# Substitutions in an antibody Fv against a VapC family toxin

The starting design is an antibody Fv that sits on a largely helical surface of a type II toxin-antitoxin system VapC family toxin from a Verrucomicrobiae bacterium. All structures and binding changes described here are computed, not measured in the laboratory.

Target: MEGTFRRRIDEGNPVGDMTLIDTNILIDIWTQDPNWYQWSSGEFGNCLAAGEVAINPVIAAELSLGFSSETDFQSALALANLIRLDLPFGASFRAGEAYKIYRKRGGRKTSTLPDFFIGAHAELSGIPILTRNPSGFQTYFPRVALISPKLVPAPETTRP

Starting design: VH: EVQLLESGGGLEQPGGSLRLSCVVSGFSLGALNMNWVRQAPGKGLEWVAIISVYEGRIYHADSVKGRFTISRDDSKNTLFLQMNNLRAEDTAVYYCTTSPLFVTSQWGDFWGQGTLVTVSS VL: DIVMTQSPLSLPVSPGEPASISCRSTQSLLSNGRNYLDWYLQKPGQSPQLLIYLASNRASGVPDRFSGSGSGTYFTLKISRVEAEDFGVYYCVQNLQRLRTFGQGTKLEIK

Predicted complex (target, then binder):
């Protein structure tokens, strides 16, 4: 069965705004994270009310690590009302470019990071990312719109 | 249709053990956060334990920590509560329940009928 | 732990009259624009059933005579006109934290 809650987006009218959901958002929700549950679940709900929420195979692979069976994993995804997007082949080169820049900046990981595929997908598709970890996306994909915790500038109560 | 059916309650002596079961149908056990909630006779509700959908993270209330253990068997779609070193204050109806995954969703709040545990000498 | 305190603990009411139940928490339940407070009804001999979630949203199948309001540390459940099937025990519960905590319950009973 292809997902219990799969939604068709090809029915002639575009569904509202689509948002790509970073892995940590769903983990926060599913584990009721003591620090981030309220933020992640609230923003996820805002995105779903405004339009569609989506994941791709890279995000799905990361999420799958917390499940002991594919059946349980597929059921949890279906309950989240997630649109399952393919990773566009055209994102591959951009993800590789981000990795080259990362290595030139002193990054030590020896393989392309999941976030580079996620950022490249969002950039190519022109959709925002919901994430609580914006810094990597800001660095390597500055044109991608992010829904993230506010970066707190010096507090407005800072004295003049 | 979602159904949660508790069993394994009964009479036990202080210091004894019981294992409660909750057989789930209508959804995969690993797709929702699962809880045990108890209600002493004539008293209010008390949350006892939760096992999360992701990584099976487990949390117990302080009143039962170290004595009770929540667990699940996904192949049997069954939730368990192992109750050791029972005390008279553990006497209650025990409910198997689920929690919605998302705060904006009303779906996913299911309760069983309960199973009675009585601890007395 | 967040302590939930309900008032009154017993509320005698005649059918057709309004009812109002309050719930206080020792800590604000408002987070990221949402109030993490639910209301349940437990009818005699039954398991609890969800009435209101996130302070003010009625669960599916719950009649519109039930309404929830409030924010932060103080919340109210109102029944505009009590019907025979409404008698039982009402609980408020916080779900801000992983360890949910319930109020003591308010018994709505025939006057």
């Amino acid at each position: 069965m292809e997902g219990t809650f799969r939604r068709r987006i090809d029915e002639g009218n575009p569904v509202g705004d689509m948002t790509l959901i970073d892995t940590n958002i769903l983990i926060d929700i599913w584990t009721q994270d003591p620090n981030w549950y309220q933020w992640s679940s609230g923003e996820f709900g805002n995105c779903l009310a405004a339009g569609e929420v989506a994941i791709n195979p890279v995000i799905a692979a990361e999420l799958s690590l917390g499940f002991s069976s594919e059946t349980d994993f597929q059921s949890a995804l279906a309950l989240a009302n997630l649109i399952r997007l393919d990773l566009p082949f055209g994102a591959s080169f951009r993800a590789g470019e981000a990795y080259k820049i990362y290595r030139k900046r002193g990054g030590r990981k020896t393989s392309t990071l999941p976030d580079f595929f996620i950022g490249a997908h969002a950039e190519l598709s022109g959709i925002p990312i919901l994430t609580r970890n914006p810094s990597g996306f800001q660095t390597y994909f500055p044109r991608v719109a992010l829904i993230s915790p506010k970066l707190v500038p010096a507090p407005e109560t800072t004295r003049p | 249709e979602v159904q949660l059916l508790e069993s394994g309650g009964g009479l036990e002596q202080p210091g004894g053990s019981l294992r409660l079961s909750c057989v789930v149908s209508g959804f995969s056990l690993g797709a929702l956060n699962m809880n045990w909630v108890r209600q002493a006779p004539g008293k209010g509700l008390e949350w006892v334990a939760i096992i999360s959908v992701y990584e099976g993270r487990i949390y117990h209330a302080d009143s039962v920590k170290g004595r009770f253990t929540i667990s699940r068997d996904d192949s049997k779609n069954t939730l368990f509560l192992q109750m050791n070193n029972l005390r008279a204050e553990d006497t209650a109806v025990y409910y198997c329940t689920t929690s919605p995954l998302f705060v904006t969703s009303q779906w996913g709040d299911f309760w069983g009928q309960g199973t009675l545990v009585t601890v007395s000498s | 732990d967040i302590v939930m305190t309900q008032s009154p603990l017993s509320l005698p009411v005649s059918p057709g009259e309004p009812a109002s139940i309050s719930c206080r928490s020792t800590q604000s339940l408002l987070s990221n624009g949402r109030n993490y407070l639910d209301w349940y009804l437990q009818k005699p001999g039954q398991s609890p059933q969800l009435l209101i979630y996130l302070a003010s949203n009625r669960a599916s199948g719950v009649p519109d005579r039930f309404s929830g309001s409030g924010s932060g540390t103080y919340f109210t459940l109102k029944i505009s006109r009590v019907e025979a099937e409404d008698f039982g025990v009402y609980y408020c519960v916080q779900n801000l934290q992983r360890l949910r905590t319930f109020g003591q319950g308010t018994k709505l009973e025939i006057k």

Numbering is sequential along each chain. Heavy-chain Val53, Tyr54, Leu101 and Phe102 cover a hydrophobic patch around target Trp30, while the light chain lies along target Gln32 to Asn46. Each design is built on and compared with the reference, the best design so far.

## Heavy-chain T104V

In the model, T104V appears to be neutral for binding, and the reference stands. Heavy-chain Thr104, in CDR-H3, only grazes target Gly45. Valine trades the hydroxyl for a methyl and packs against that glycine, but heavy-chain Val103 loses target Tyr37, which may offset the gain.

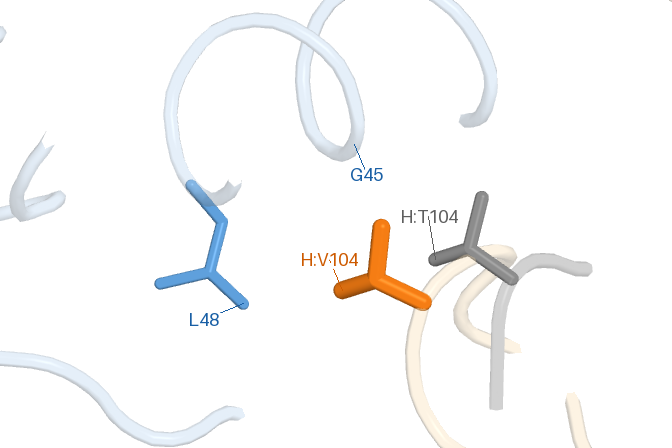
Heavy-chain T104V near target Gly45 and Leu48, with the old side chain gray, the new one orange and target residues blue. Only one of the repeated predictions is pictured each time, with dashes for its possible hydrogen bonds; only those that persist from model to model count as bonds in the text.

## Heavy-chain V53L

V53L makes the Fv a stronger predicted binder and becomes the reference. Both side chains at this CDR-H2 position rest on target Trp30 and Phe67, and the longer leucine may fit these aromatic rings more closely. Heavy-chain Asn33 also gains a hydrogen bond to target Gln32 and heavy-chain Thr104 settles against target Gly45, while heavy-chain Glu55 loses its packing on target Gly66.

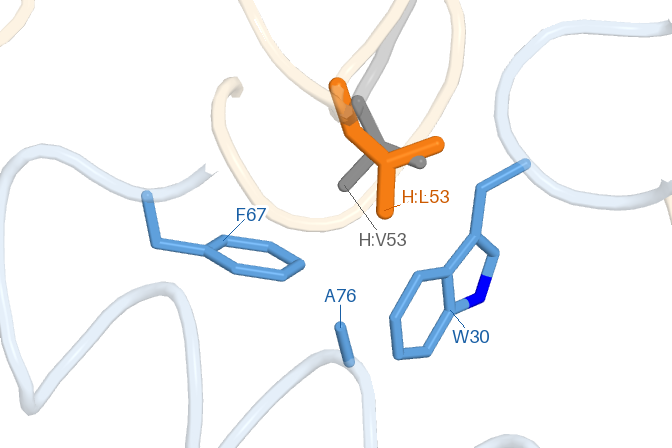
Heavy-chain V53L with target Trp30, Phe67 and Ala76.

## Heavy-chain E55R + light-chain R34N

What E55R + R34N does to predicted binding is weaken it, so the pair is discarded. Heavy-chain Arg55 keeps the backbone hydrogen bond to target Gly66 and adds packing there. In CDR-L1, Arg34 hydrogen-bonds to target Asn46 and the Gly42 backbone, whereas the shorter asparagine only brushes Gly42. That lost reach is a plausible cause, but neither substitution is tested alone.

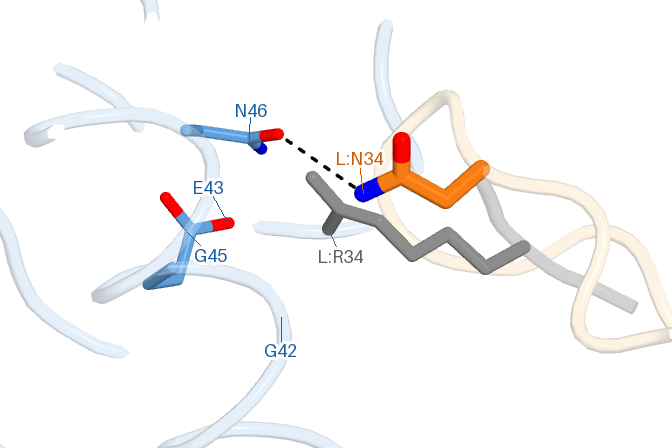
Light-chain R34N with target Gly42, Glu43, Gly45 and Asn46.

## Light-chain Y36G

The Y36G variant shows no predicted gain or loss and is not retained. Tyr36, in CDR-L1, lies against target Gln38 and hydrogen-bonds to its backbone; glycine makes no lasting contact. New packing of light-chain Asn32 on target Gly42 and light-chain Arg98 on target Pro34 may compensate, although light-chain Ser31 and Arg34 lose packing.

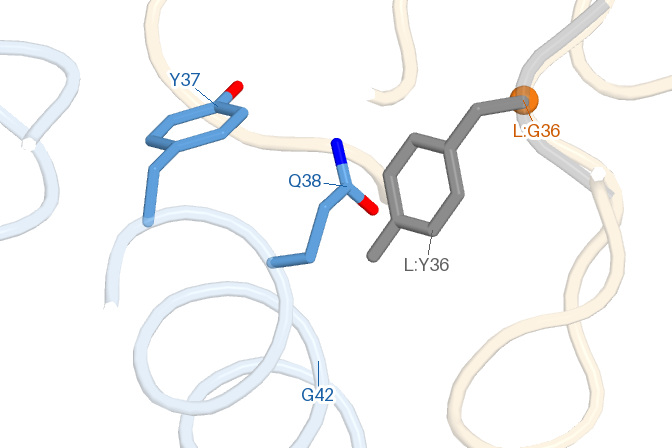
Light-chain Y36G with target Tyr37, Gln38 and Gly42.

## Light-chain N95L

By prediction, N95L appears to have little effect on binding, and the reference is unchanged. Asn95, in CDR-L3, has no persistent target contact, and leucine only skims target Gln38. The added hydrophobic side chain probably has little to bury against.

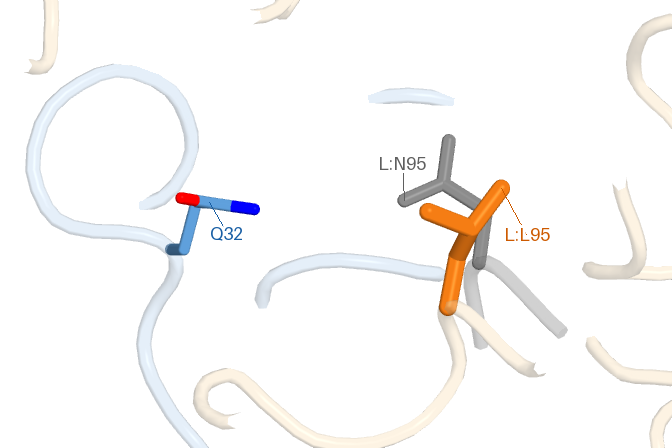
Light-chain N95L near target Gln32.

## Heavy-chain F102Y

F102Y leaves the Fv an equally good binder in the model and is not adopted. Phe102, in CDR-H3, sits among target Leu26, Ile29, Phe44 and Ala80. Tyrosine exchanges Leu26 for Leu79 and hydrogen-bonds to target Trp30, which may pay for placing a hydroxyl in nonpolar surroundings.

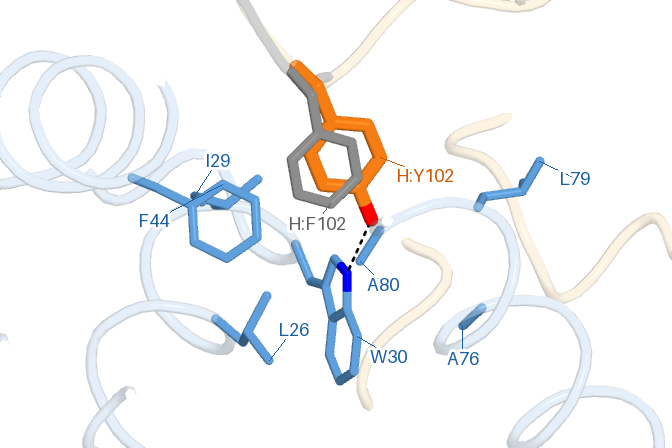
Heavy-chain F102Y among target Leu26, Ile29, Trp30, Phe44, Leu79 and Ala80.

## Heavy-chain R57Q

R57Q leaves predicted binding about as it is, so Arg57 stays. Arginine and glutamine at this CDR-H2 position both lean on target Thr31, suggesting that the contact does not need a positive charge.

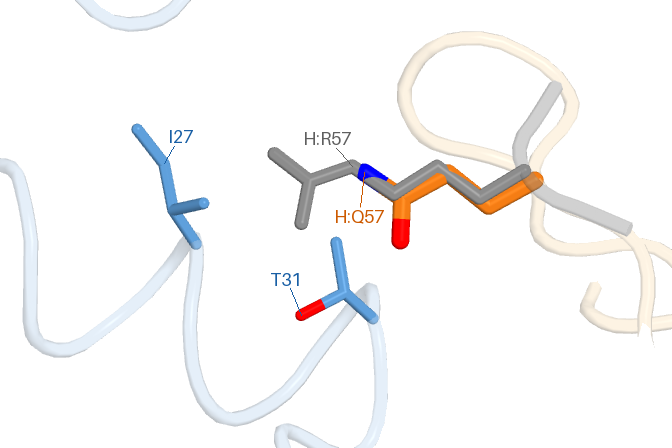
Heavy-chain R57Q with target Ile27 and Thr31.

## Heavy-chain A31G + E55D

The A31G + E55D variant is dropped, as it is predicted to bind far worse. In CDR-H1, Ala31 sets its methyl against target Ser75 and Ala76, which glycine scarcely reaches. In CDR-H2, Asp55 loses the backbone hydrogen bond that Glu55 makes with target Gly66. Heavy-chain Phe102 also loses target Leu26. Shortening both side chains may loosen the heavy chain's seating, but their separate contributions are unknown.

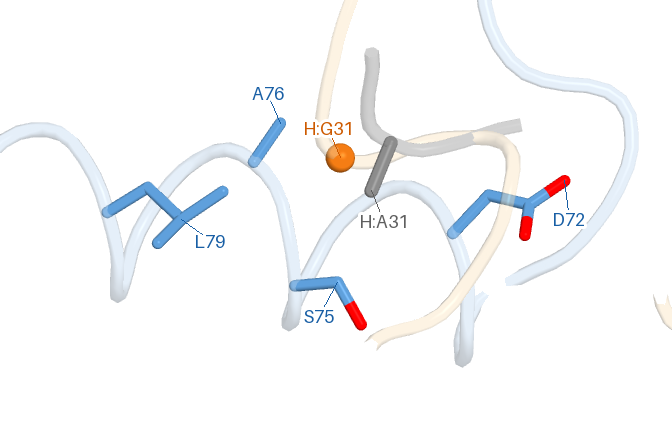
Heavy-chain A31G with target Asp72, Ser75, Ala76 and Leu79.

## Heavy-chain S52F

In the model, S52F appears to boost binding, and it joins V53L in the reference. Ser52, in CDR-H2, makes only glancing contact with target Trp30 and Thr31. Phenylalanine packs against Thr31 and Gln32, and heavy-chain Phe102 gains target Leu79. The added buried surface apparently outweighs the loss of hydrogen bonds from heavy-chain Asn33 to target Trp30 and Gln32.

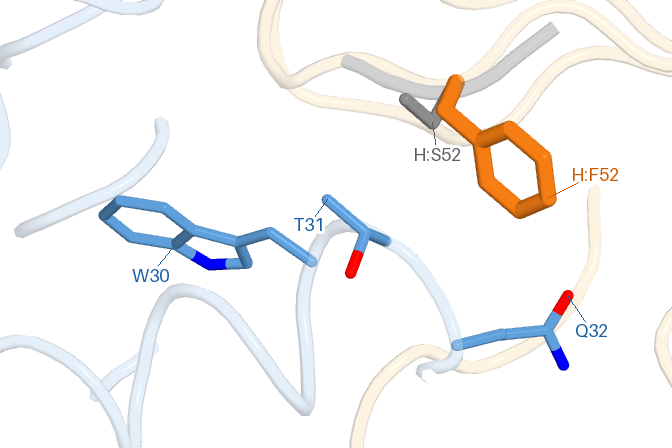
Heavy-chain S52F with target Trp30, Thr31 and Gln32.

## Light-chain L96F

L96F yields a binder of about equal predicted strength, and the reference stands. Either residue at this CDR-L3 position packs on target Gln38 and hydrogen-bonds to it through the backbone, so the ring adds no new partner. Elsewhere, light-chain Asn32 gains a hydrogen bond to target Glu43, while heavy-chain Leu101 loses one to target Tyr37.

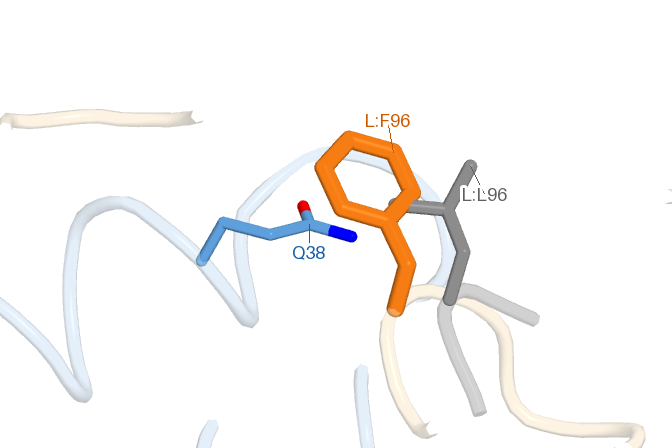
Light-chain L96F beside target Gln38.

## Light-chain S31G + L96F

What S31G + L96F does to predicted binding is strengthen it, and both substitutions enter the reference. Phe96 keeps the contacts of leucine, while Gly31, in CDR-L1, gives up most of serine's contact with target Gln38. Light-chain Asn32 gains a hydrogen bond to the target Trp39 backbone, and heavy-chain Thr104 reaches target Leu48. Because L96F alone is neutral, the gain points to S31G, possibly in cooperation with Phe96. Glycine may give the loop room to settle.

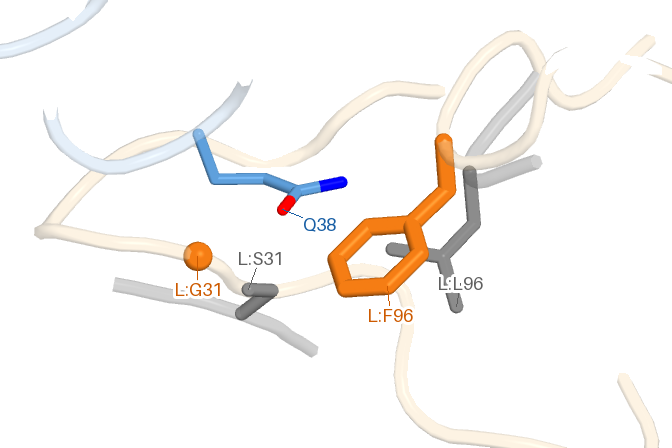
Light-chain S31G + L96F around target Gln38.

## Light-chain Y36F

The Y36F variant brings no computed gain or loss and is set aside. Both rings lie against target Tyr37 and Gln38, so the hydroxyl seems dispensable. This agrees with the earlier tolerance of glycine here.

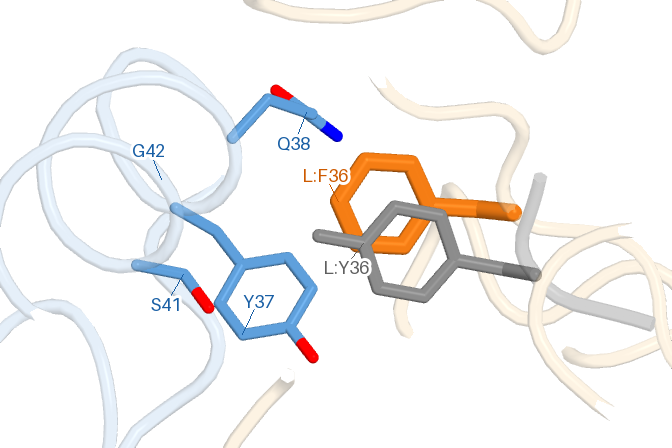
Light-chain Y36F with target Tyr37, Gln38, Ser41 and Gly42.

## Heavy-chain T104Q

By prediction, T104Q appears to be neutral, and Thr104 is kept. Glutamine holds the contact with target Leu48 but loses Gly45, while light-chain Tyr36 gains a hydrogen bond to target Ser41. Together with the valine result, this suggests a permissive position.

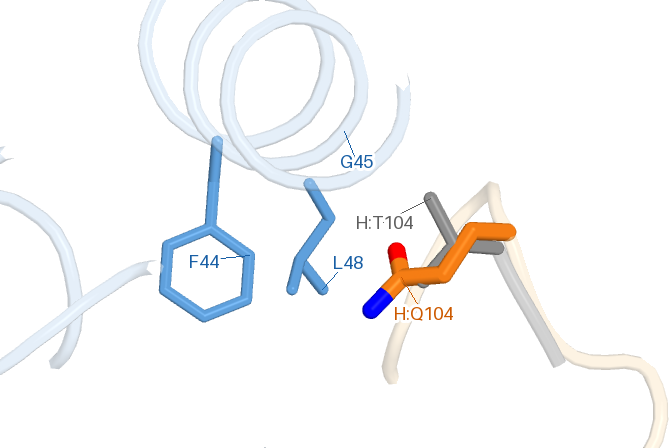
Heavy-chain T104Q with target Phe44, Gly45 and Leu48.

## Light-chain G31Q

G31Q makes the Fv a weaker predicted binder and is rejected. Glutamine restores packing on target Gln38, but light-chain Asn32 loses its hydrogen bond to target Trp39, and light-chain Asn95 and Gln97 lose their backbone bonds to target Gln32. As with serine, a side chain here may hold the light-chain loops in a less favorable arrangement.

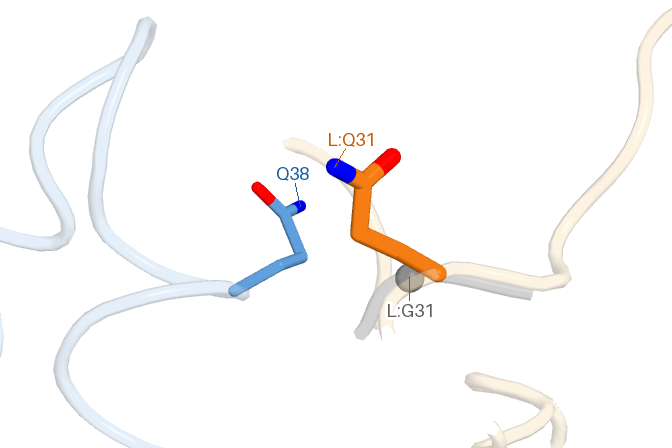
Light-chain G31Q beside target Gln38.

## Final design

The best design carries heavy-chain S52F + V53L and light-chain S31G + L96F. It is predicted to bind far better than the start, with a confidently modelled interface.

Final design: VH: EVQLLESGGGLEQPGGSLRLSCVVSGFSLGALNMNWVRQAPGKGLEWVAIIFLYEGRIYHADSVKGRFTISRDDSKNTLFLQMNNLRAEDTAVYYCTTSPLFVTSQWGDFWGQGTLVTVSS VL: DIVMTQSPLSLPVSPGEPASISCRSTQSLLGNGRNYLDWYLQKPGQSPQLLIYLASNRASGVPDRFSGSGSGTYFTLKISRVEAEDFGVYYCVQNFQRLRTFGQGTKLEIK

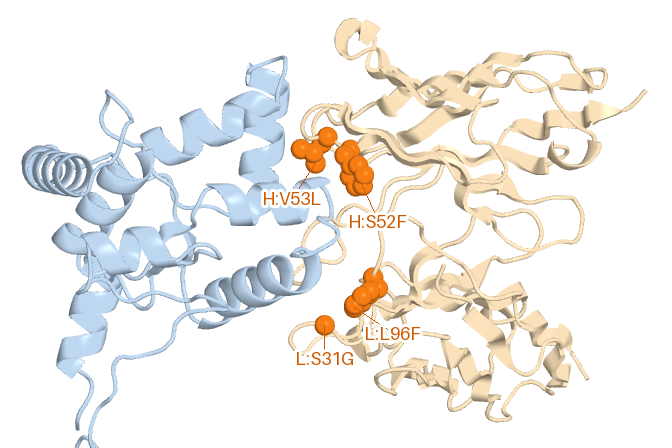
The final complex, with the target pale blue, the binder pale orange and side chains that differ from the start as orange spheres.

## What the target wants from a binder

The predictions favor large hydrophobic and aromatic side chains on the patch around target Trp30. Heavy-chain Phe52 covers target Thr31 and Gln32, heavy-chain Leu53 and Tyr54 meet target Trp30 and Phe67, and either phenylalanine or tyrosine at heavy-chain 102 fits against target Ile29, Phe44 and Ala80.

On the light chain, they favor glycine at 31, in the presence of Phe96, with hydrogen bonds from Asn32, Arg34 and CDR-L3 to the target stretch from Thr31 to Asn46. Heavy-chain 57 and 104 and light-chain 36, 95 and 96 tolerate the single substitutions tried.

The predictions disfavor glutamine at light-chain 31, heavy-chain E55R + light-chain R34N, and especially heavy-chain A31G + E55D. Since those pairs are never separated, the cautious choice is to keep heavy-chain Ala31 and Glu55 and light-chain Arg34.